A tryptophan on a strand near the N terminus is the landmark of this site on a glyoxalase from Alteromonadaceae, where other aromatic and aliphatic side chains mix with charged ones.

The target, possibly one domain of the protein: MSDSTSDWRDLTVDDAVAVSDFYVAVLGWQKEALAMGEYNDFIVKDSDGKVMGGICHRKGPNAEVPTGWLPYFTTRDFDASVSQVVEQGGKLLSKVREHGTARFVYVSDPSGAYFALYSEG

The starting 75-residue minibinder: DEEEESELEQAFEEAKKKLKERMQRLIKKAKESGDEDAEEELWFLKKAFFRQLAIMQRELERELEQNAEDDEEEQ

All structures and binding changes here are computed, and only experiments could confirm them. Each variant is built on the baseline, the best design so far, which is initially the starting sequence. Swaps are always in the binder.

Swapping arginine 51 to methionine, in helix 2, gives a variant predicted to bind more weakly. Arg51 rests against the target's Trp8 and Tyr118; methionine keeps Tyr118 but trades Trp8 for Ser6 and Tyr72. Arginine's flat, charged tip suits aromatic rings, which may be what is missed.

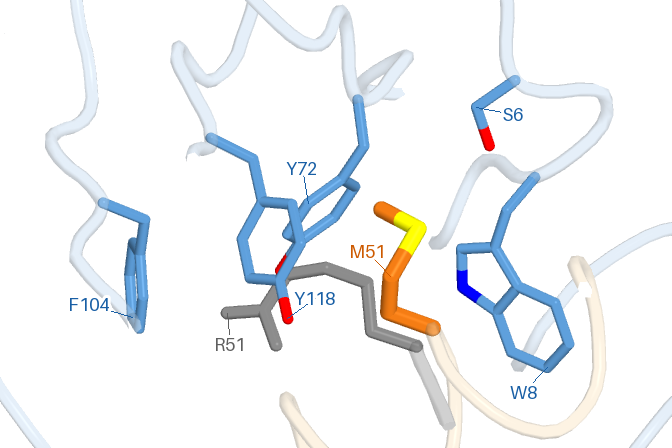
Arginine 51 (gray) to methionine (orange), with the target's Ser6, Trp8, Tyr72, Phe104 and Tyr118 in blue. These views use one predicted model apiece and draw its polar contacts as dashes; a bond that most other predictions lack is treated as absent in the text.

With glutamate 39 to lysine, also in helix 2, predicted binding is weaker. Glu39 only grazes the target's Pro61, and lysine finds no lasting partner. Helix 1 loses some packing against the target's Glu32 and Met36, for no evident local reason.

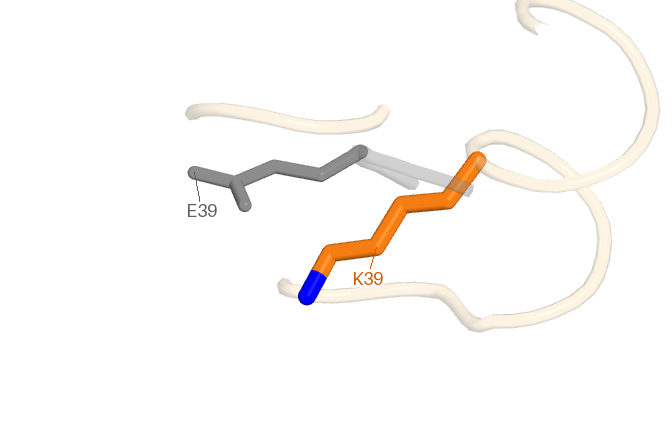
Glutamate 39 to lysine, with no target residue near enough to draw.

Combine arginine 22 to leucine with phenylalanine 44 to glutamate, and the binder is predicted to bind far more weakly. In the baseline, Arg22 on helix 1 brushes the target's His99, while Phe44 on helix 2 lies against Arg97, Glu98 and His99. Replacing that ring with a charge is a plausible cause, but the swaps came together and the complex cannot be modelled reliably.

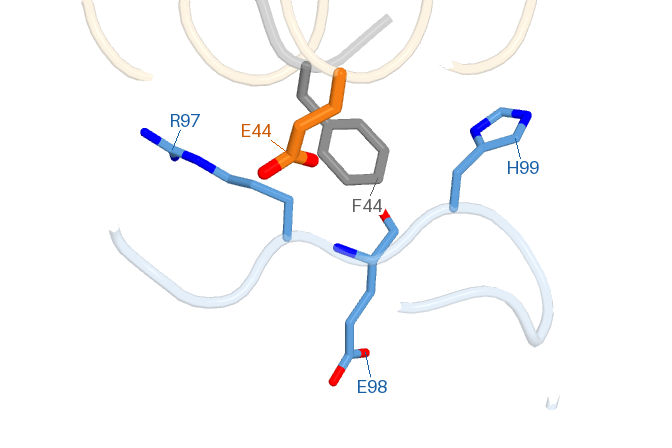
Phenylalanine 44 to glutamate, beside the target's Arg97, Glu98 and His99.

Phenylalanine 44 to tyrosine plus glutamate 59 to arginine is predicted to bind more weakly. Tyrosine adds just a hydroxyl to the ring by the target's His99, and Glu59, further along helix 2, has no steady partner to lose. The variant's placement is uncertain, leaving the drop unexplained.

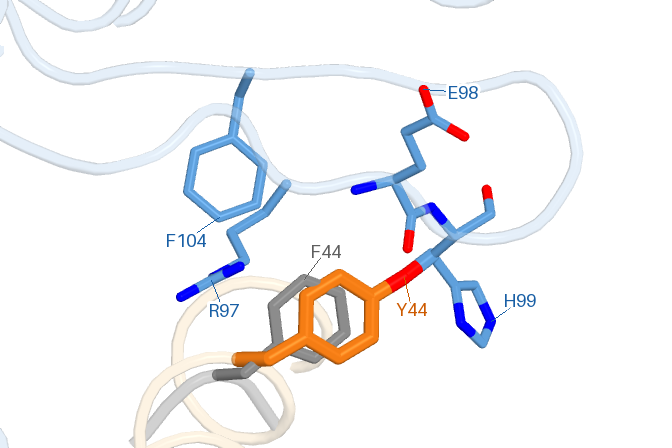
Phenylalanine 44 to tyrosine, near the target's Arg97, Glu98, His99 and Phe104.

Glutamate 39 to arginine weakens predicted binding. Arginine skims the target's Pro61 as glutamate does, and the same helix 1 contacts disappear as with lysine. Since both positive residues fare worse, charge may matter here even without close contact.

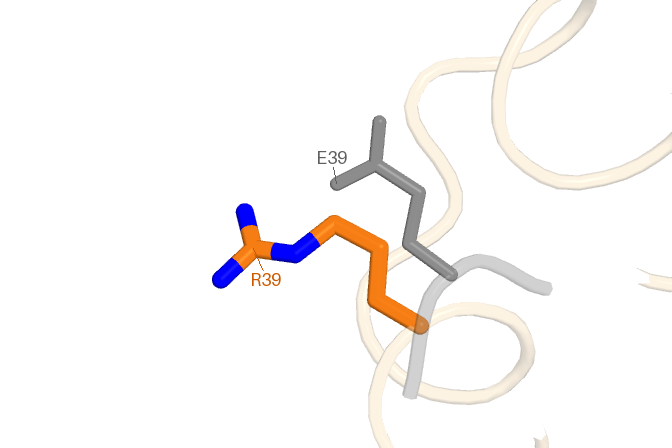
Glutamate 39 to arginine, with no target residue in drawing range.

The variant with arginine 51 to valine is predicted to bind more weakly. The short, branched side chain touches the target's Tyr72 but gives up Trp8 and Tyr118, suggesting that it lacks the reach this position needs.

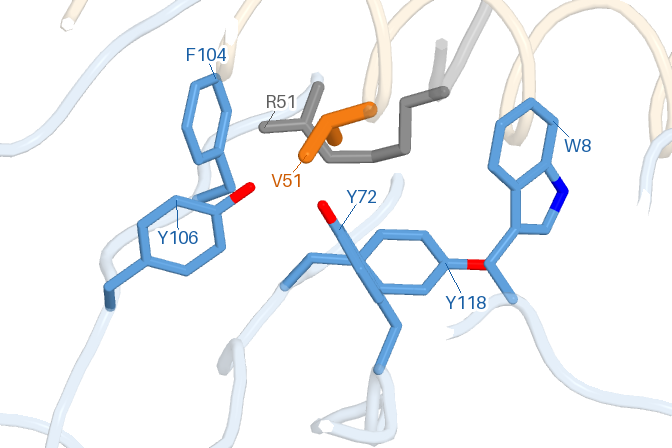
Arginine 51 to valine, among the target's Trp8, Tyr72, Phe104, Tyr106 and Tyr118.

Changing phenylalanine 50 to glycine and arginine 58 to glycine makes predicted binding far weaker. In the baseline, Phe50 nestles among the target's Trp8, Leu34, Ile43, Gly54 and Cys56, and Arg58 meets Ser6. No dependable complex emerges, but the glycines probably both vacate that hydrophobic patch and loosen helix 2.

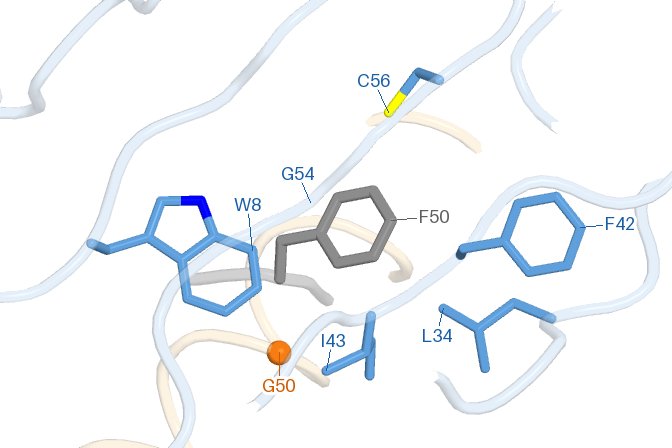
Phenylalanine 50 to glycine, facing the target's Trp8, Leu34, Ile43, Gly54 and Cys56.

After the swap of lysine 47 to methionine, in helix 2, the binder is predicted to bind more weakly. A salt bridge to the target's Asp10 gives way to packing against Tyr72 and Phe104, and the binder's Glu40 loses its bridge to the target's Arg97. The added hydrophobic contact apparently cannot repay the lost charge pairs.

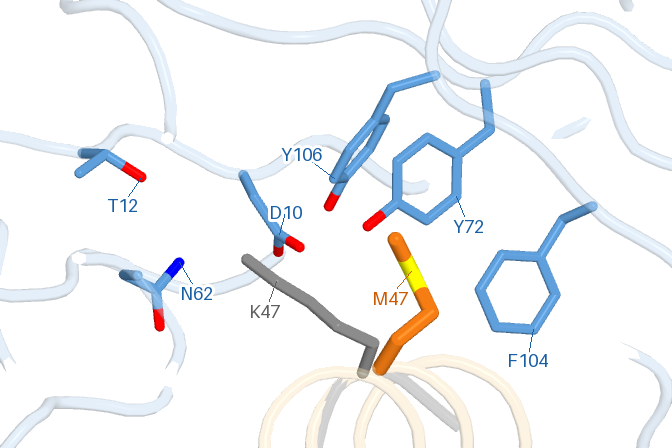
Lysine 47 to methionine, with the target's Asp10, Asn62, Tyr72 and Phe104.

Alanine 48 to leucine with phenylalanine 50 to leucine is predicted to bind far more weakly. Ala48, on helix 2, has no regular target contact, whereas Phe50 spans the hydrophobic patch. Leucine may fill that space poorly, though without a trustworthy structure or separate swaps, neither change can take the blame.

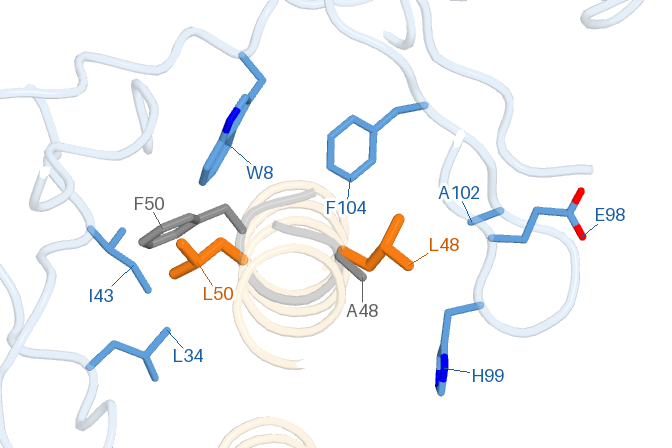
Alanine 48 to leucine and phenylalanine 50 to leucine, with the target's Trp8, Leu34, Ile43, His99 and Phe104.

Pairing arginine 51 to methionine with arginine 58 to glutamine leaves predicted binding far weaker. The baseline's arginines contact the target's Trp8, Tyr118 and Ser6; the variant cannot be placed with confidence. With Met51 alone, Arg58 gains a salt bridge to the target's Asp7, so glutamine may remove a fallback.

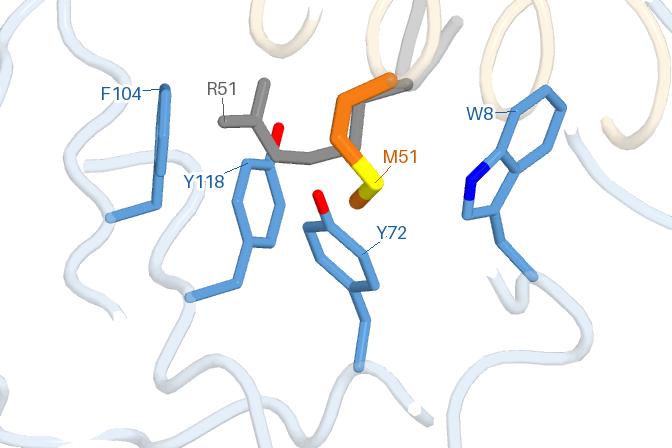
Arginine 51 to methionine, beside the target's Trp8, Tyr72, Phe104 and Tyr118.

A variant carrying leucine 42 to tyrosine and phenylalanine 49 to threonine is predicted to bind far more weakly. On the baseline's helix 2, Leu42 leans on the target's Met36, and Phe49 covers Leu34 and Ile43. Tyrosine could crowd its spot, or small, polar threonine could leave greasy surface bare, but the modelled complex is too uncertain to tell.

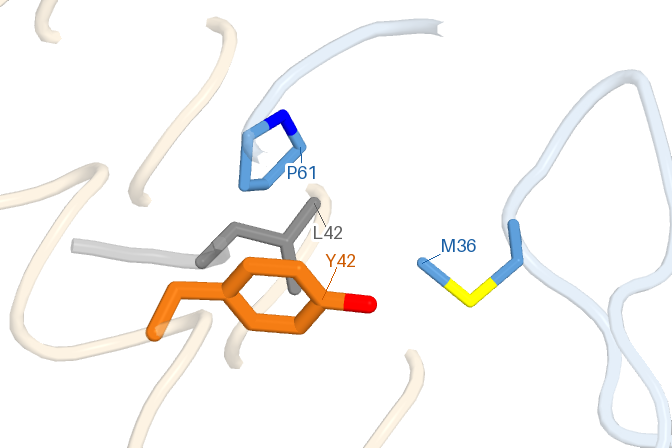
Leucine 42 to tyrosine, near the target's Met36 and Pro61.

With lysine 31 to tyrosine and alanine 48 to methionine, the binder is predicted to bind more tightly. Lys31, on helix 1, hardly reaches the target's Glu38, whereas tyrosine settles against Gly37 in the same loop. Met48 reaches the target's Tyr118, which alanine does not. Helix 1 also rearranges its contacts: Lys20 gains a hydrogen bond to the backbone of the target's Ala33, while Lys16 loses its salt bridge to Glu32. Both swaps plausibly cover unused surface, although their contributions cannot be separated. This variant becomes the baseline.

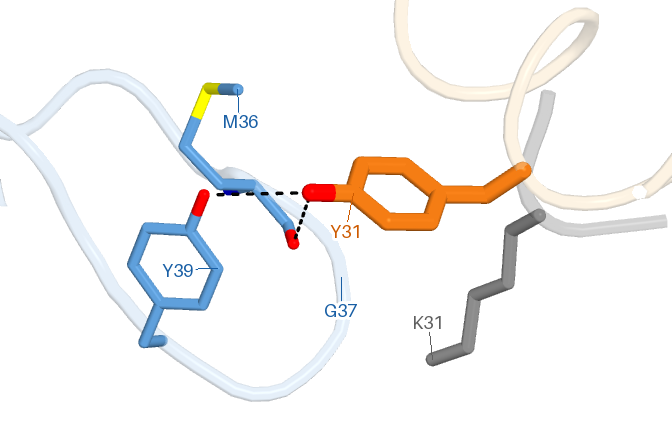
Lysine 31 to tyrosine, with the old binder overlaid on the new pose, by the target's Met36, Gly37 and Tyr39.

Leucine 42 to methionine tightens predicted binding. In the current baseline, Leu42 only just touches the target's Met36; methionine packs against it, perhaps because it is longer and more flexible. The binder's Tyr31 also gains contact with the target's Glu38, as does Lys46 with the target's Asp41, while a few other contacts lapse. Met42 joins Tyr31 and Met48 in the baseline.

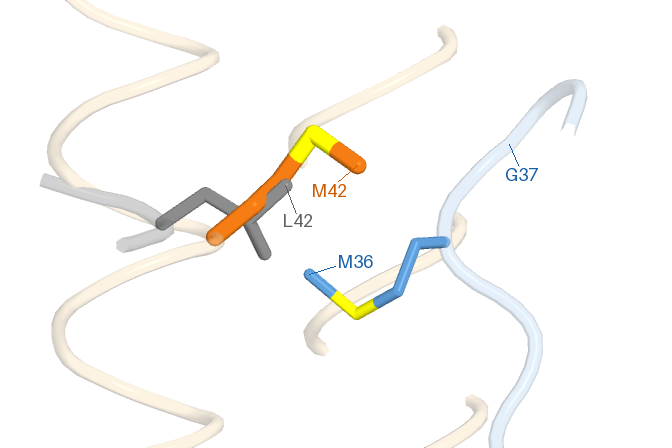
Leucine 42 to methionine, next to the target's Met36 and Gly37.

Swap lysine 46 to arginine and phenylalanine 50 to glutamine, and the result is predicted to bind far more weakly. Arg46, on helix 2, keeps lysine's packing and its salt bridge to the target's Asp41, adding another to Asp10. Gln50 hydrogen-bonds to the target's Asp10 and touches Trp8 and Ile43, but loses Leu34, Gly54 and Cys56. The new polar links probably cannot replace the ring's packing, though arginine may share the blame.

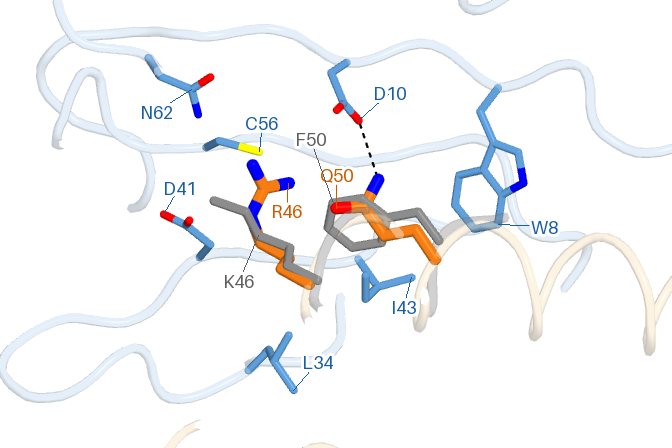
Lysine 46 to arginine and phenylalanine 50 to glutamine, with the target's Trp8, Asp10, Leu34, Asp41, Ile43 and Cys56.

Arginine 58 to glutamine alone leaves predicted binding about the same. A hydrogen bond to the backbone of the target's Thr5 is replaced by glancing contact with Asp3 and Asp7, and the binder's Phe50 slips off the target's Trp8. Arg58 seems dispensable here, with Arg51 present. The baseline stays as it is.

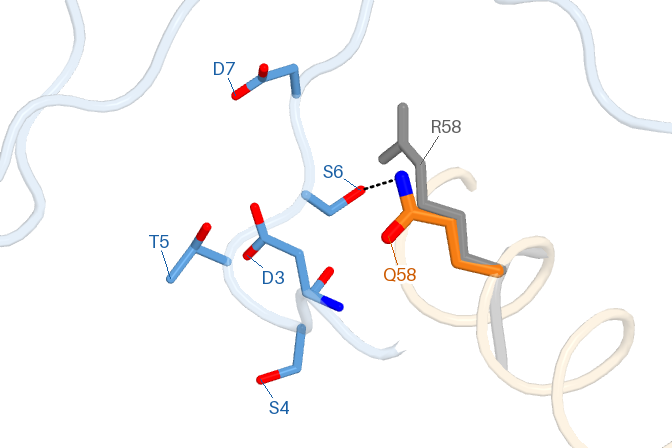
Arginine 58 to glutamine, alongside the target's Asp3, Ser4, Thr5, Ser6 and Asp7.

For glutamate 21 to aspartate, predicted binding is essentially unchanged. Neither side chain at this helix 1 position engages the target steadily, and the charge is conserved. The swap is not kept.

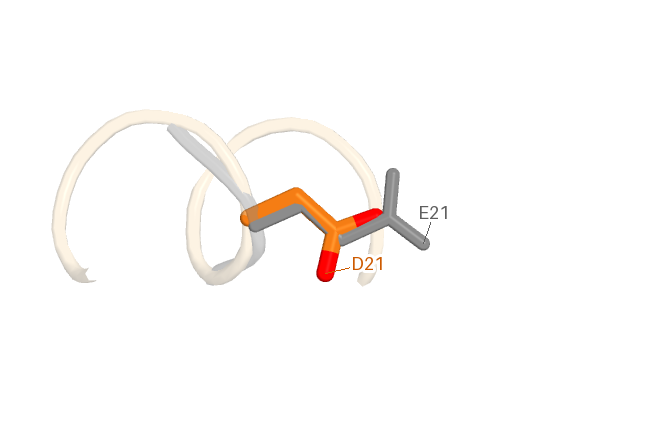
Glutamate 21 to aspartate, with no target residue close enough to show.

Glutamate 13 to aspartate together with arginine 51 to tryptophan is predicted to bind more weakly. Position 13, on helix 1, loses a faint contact with the target's Lys45. Trp51 lies against the target's Tyr72, Phe104 and Tyr118, but forfeits Trp8 and the salt bridge arginine makes to Glu120 in this baseline. That fits the earlier losses at position 51, although this swap is not isolated.

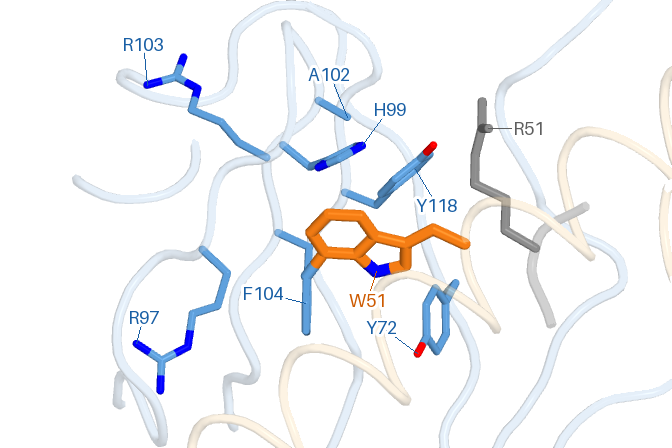
Arginine 51 to tryptophan, near the target's Tyr72, His99, Phe104 and Tyr118.

The best design overall carries lysine 31 to tyrosine, leucine 42 to methionine and alanine 48 to methionine. It is predicted to bind far more tightly than the start, with a confidently modelled interface.

Its sequence: DEEEESELEQAFEEAKKKLKERMQRLIKKAYESGDEDAEEEMWFLKKMFFRQLAIMQRELERELEQNAEDDEEEQ

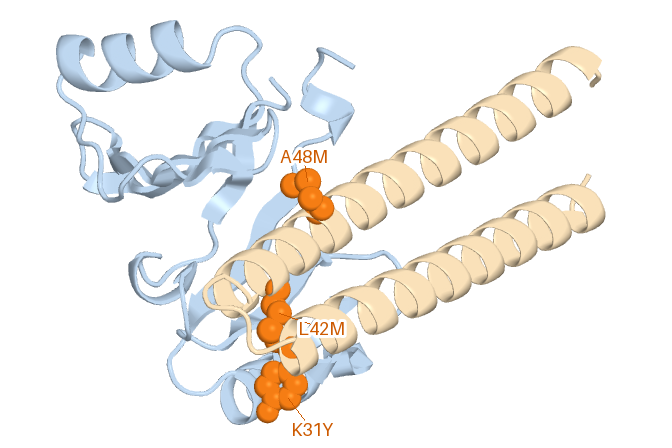
The final complex, with the target pale blue, the binder pale orange, and the binder's Tyr31, Met42 and Met48 as orange spheres.

For this target, the predictions favor a hydrophobic face on helix 2: Phe50 against the target's Trp8, Leu34 and Cys56, Phe49 over its Leu34 and Ile43, and Trp43 and Phe44 by its Phe104. Every variant replacing one of those phenylalanines fares worse, though always alongside a second swap, and Trp43 is untested. Around that core, the favored design has flexible methionines at 42 and 48, reaching the target's Met36 and Tyr118, and a tyrosine at 31 against the target's Gly37 loop.

The predictions also favor long, positive side chains, with Lys47 paired to the target's Asp10 and Arg51 to its Trp8 and Glu120; Lys46 likewise bridges to the target's Asp41. They argue against trading the charges at 47 or 51 for hydrophobic groups, putting a positive charge at 39, or making the aromatic core smaller or more polar.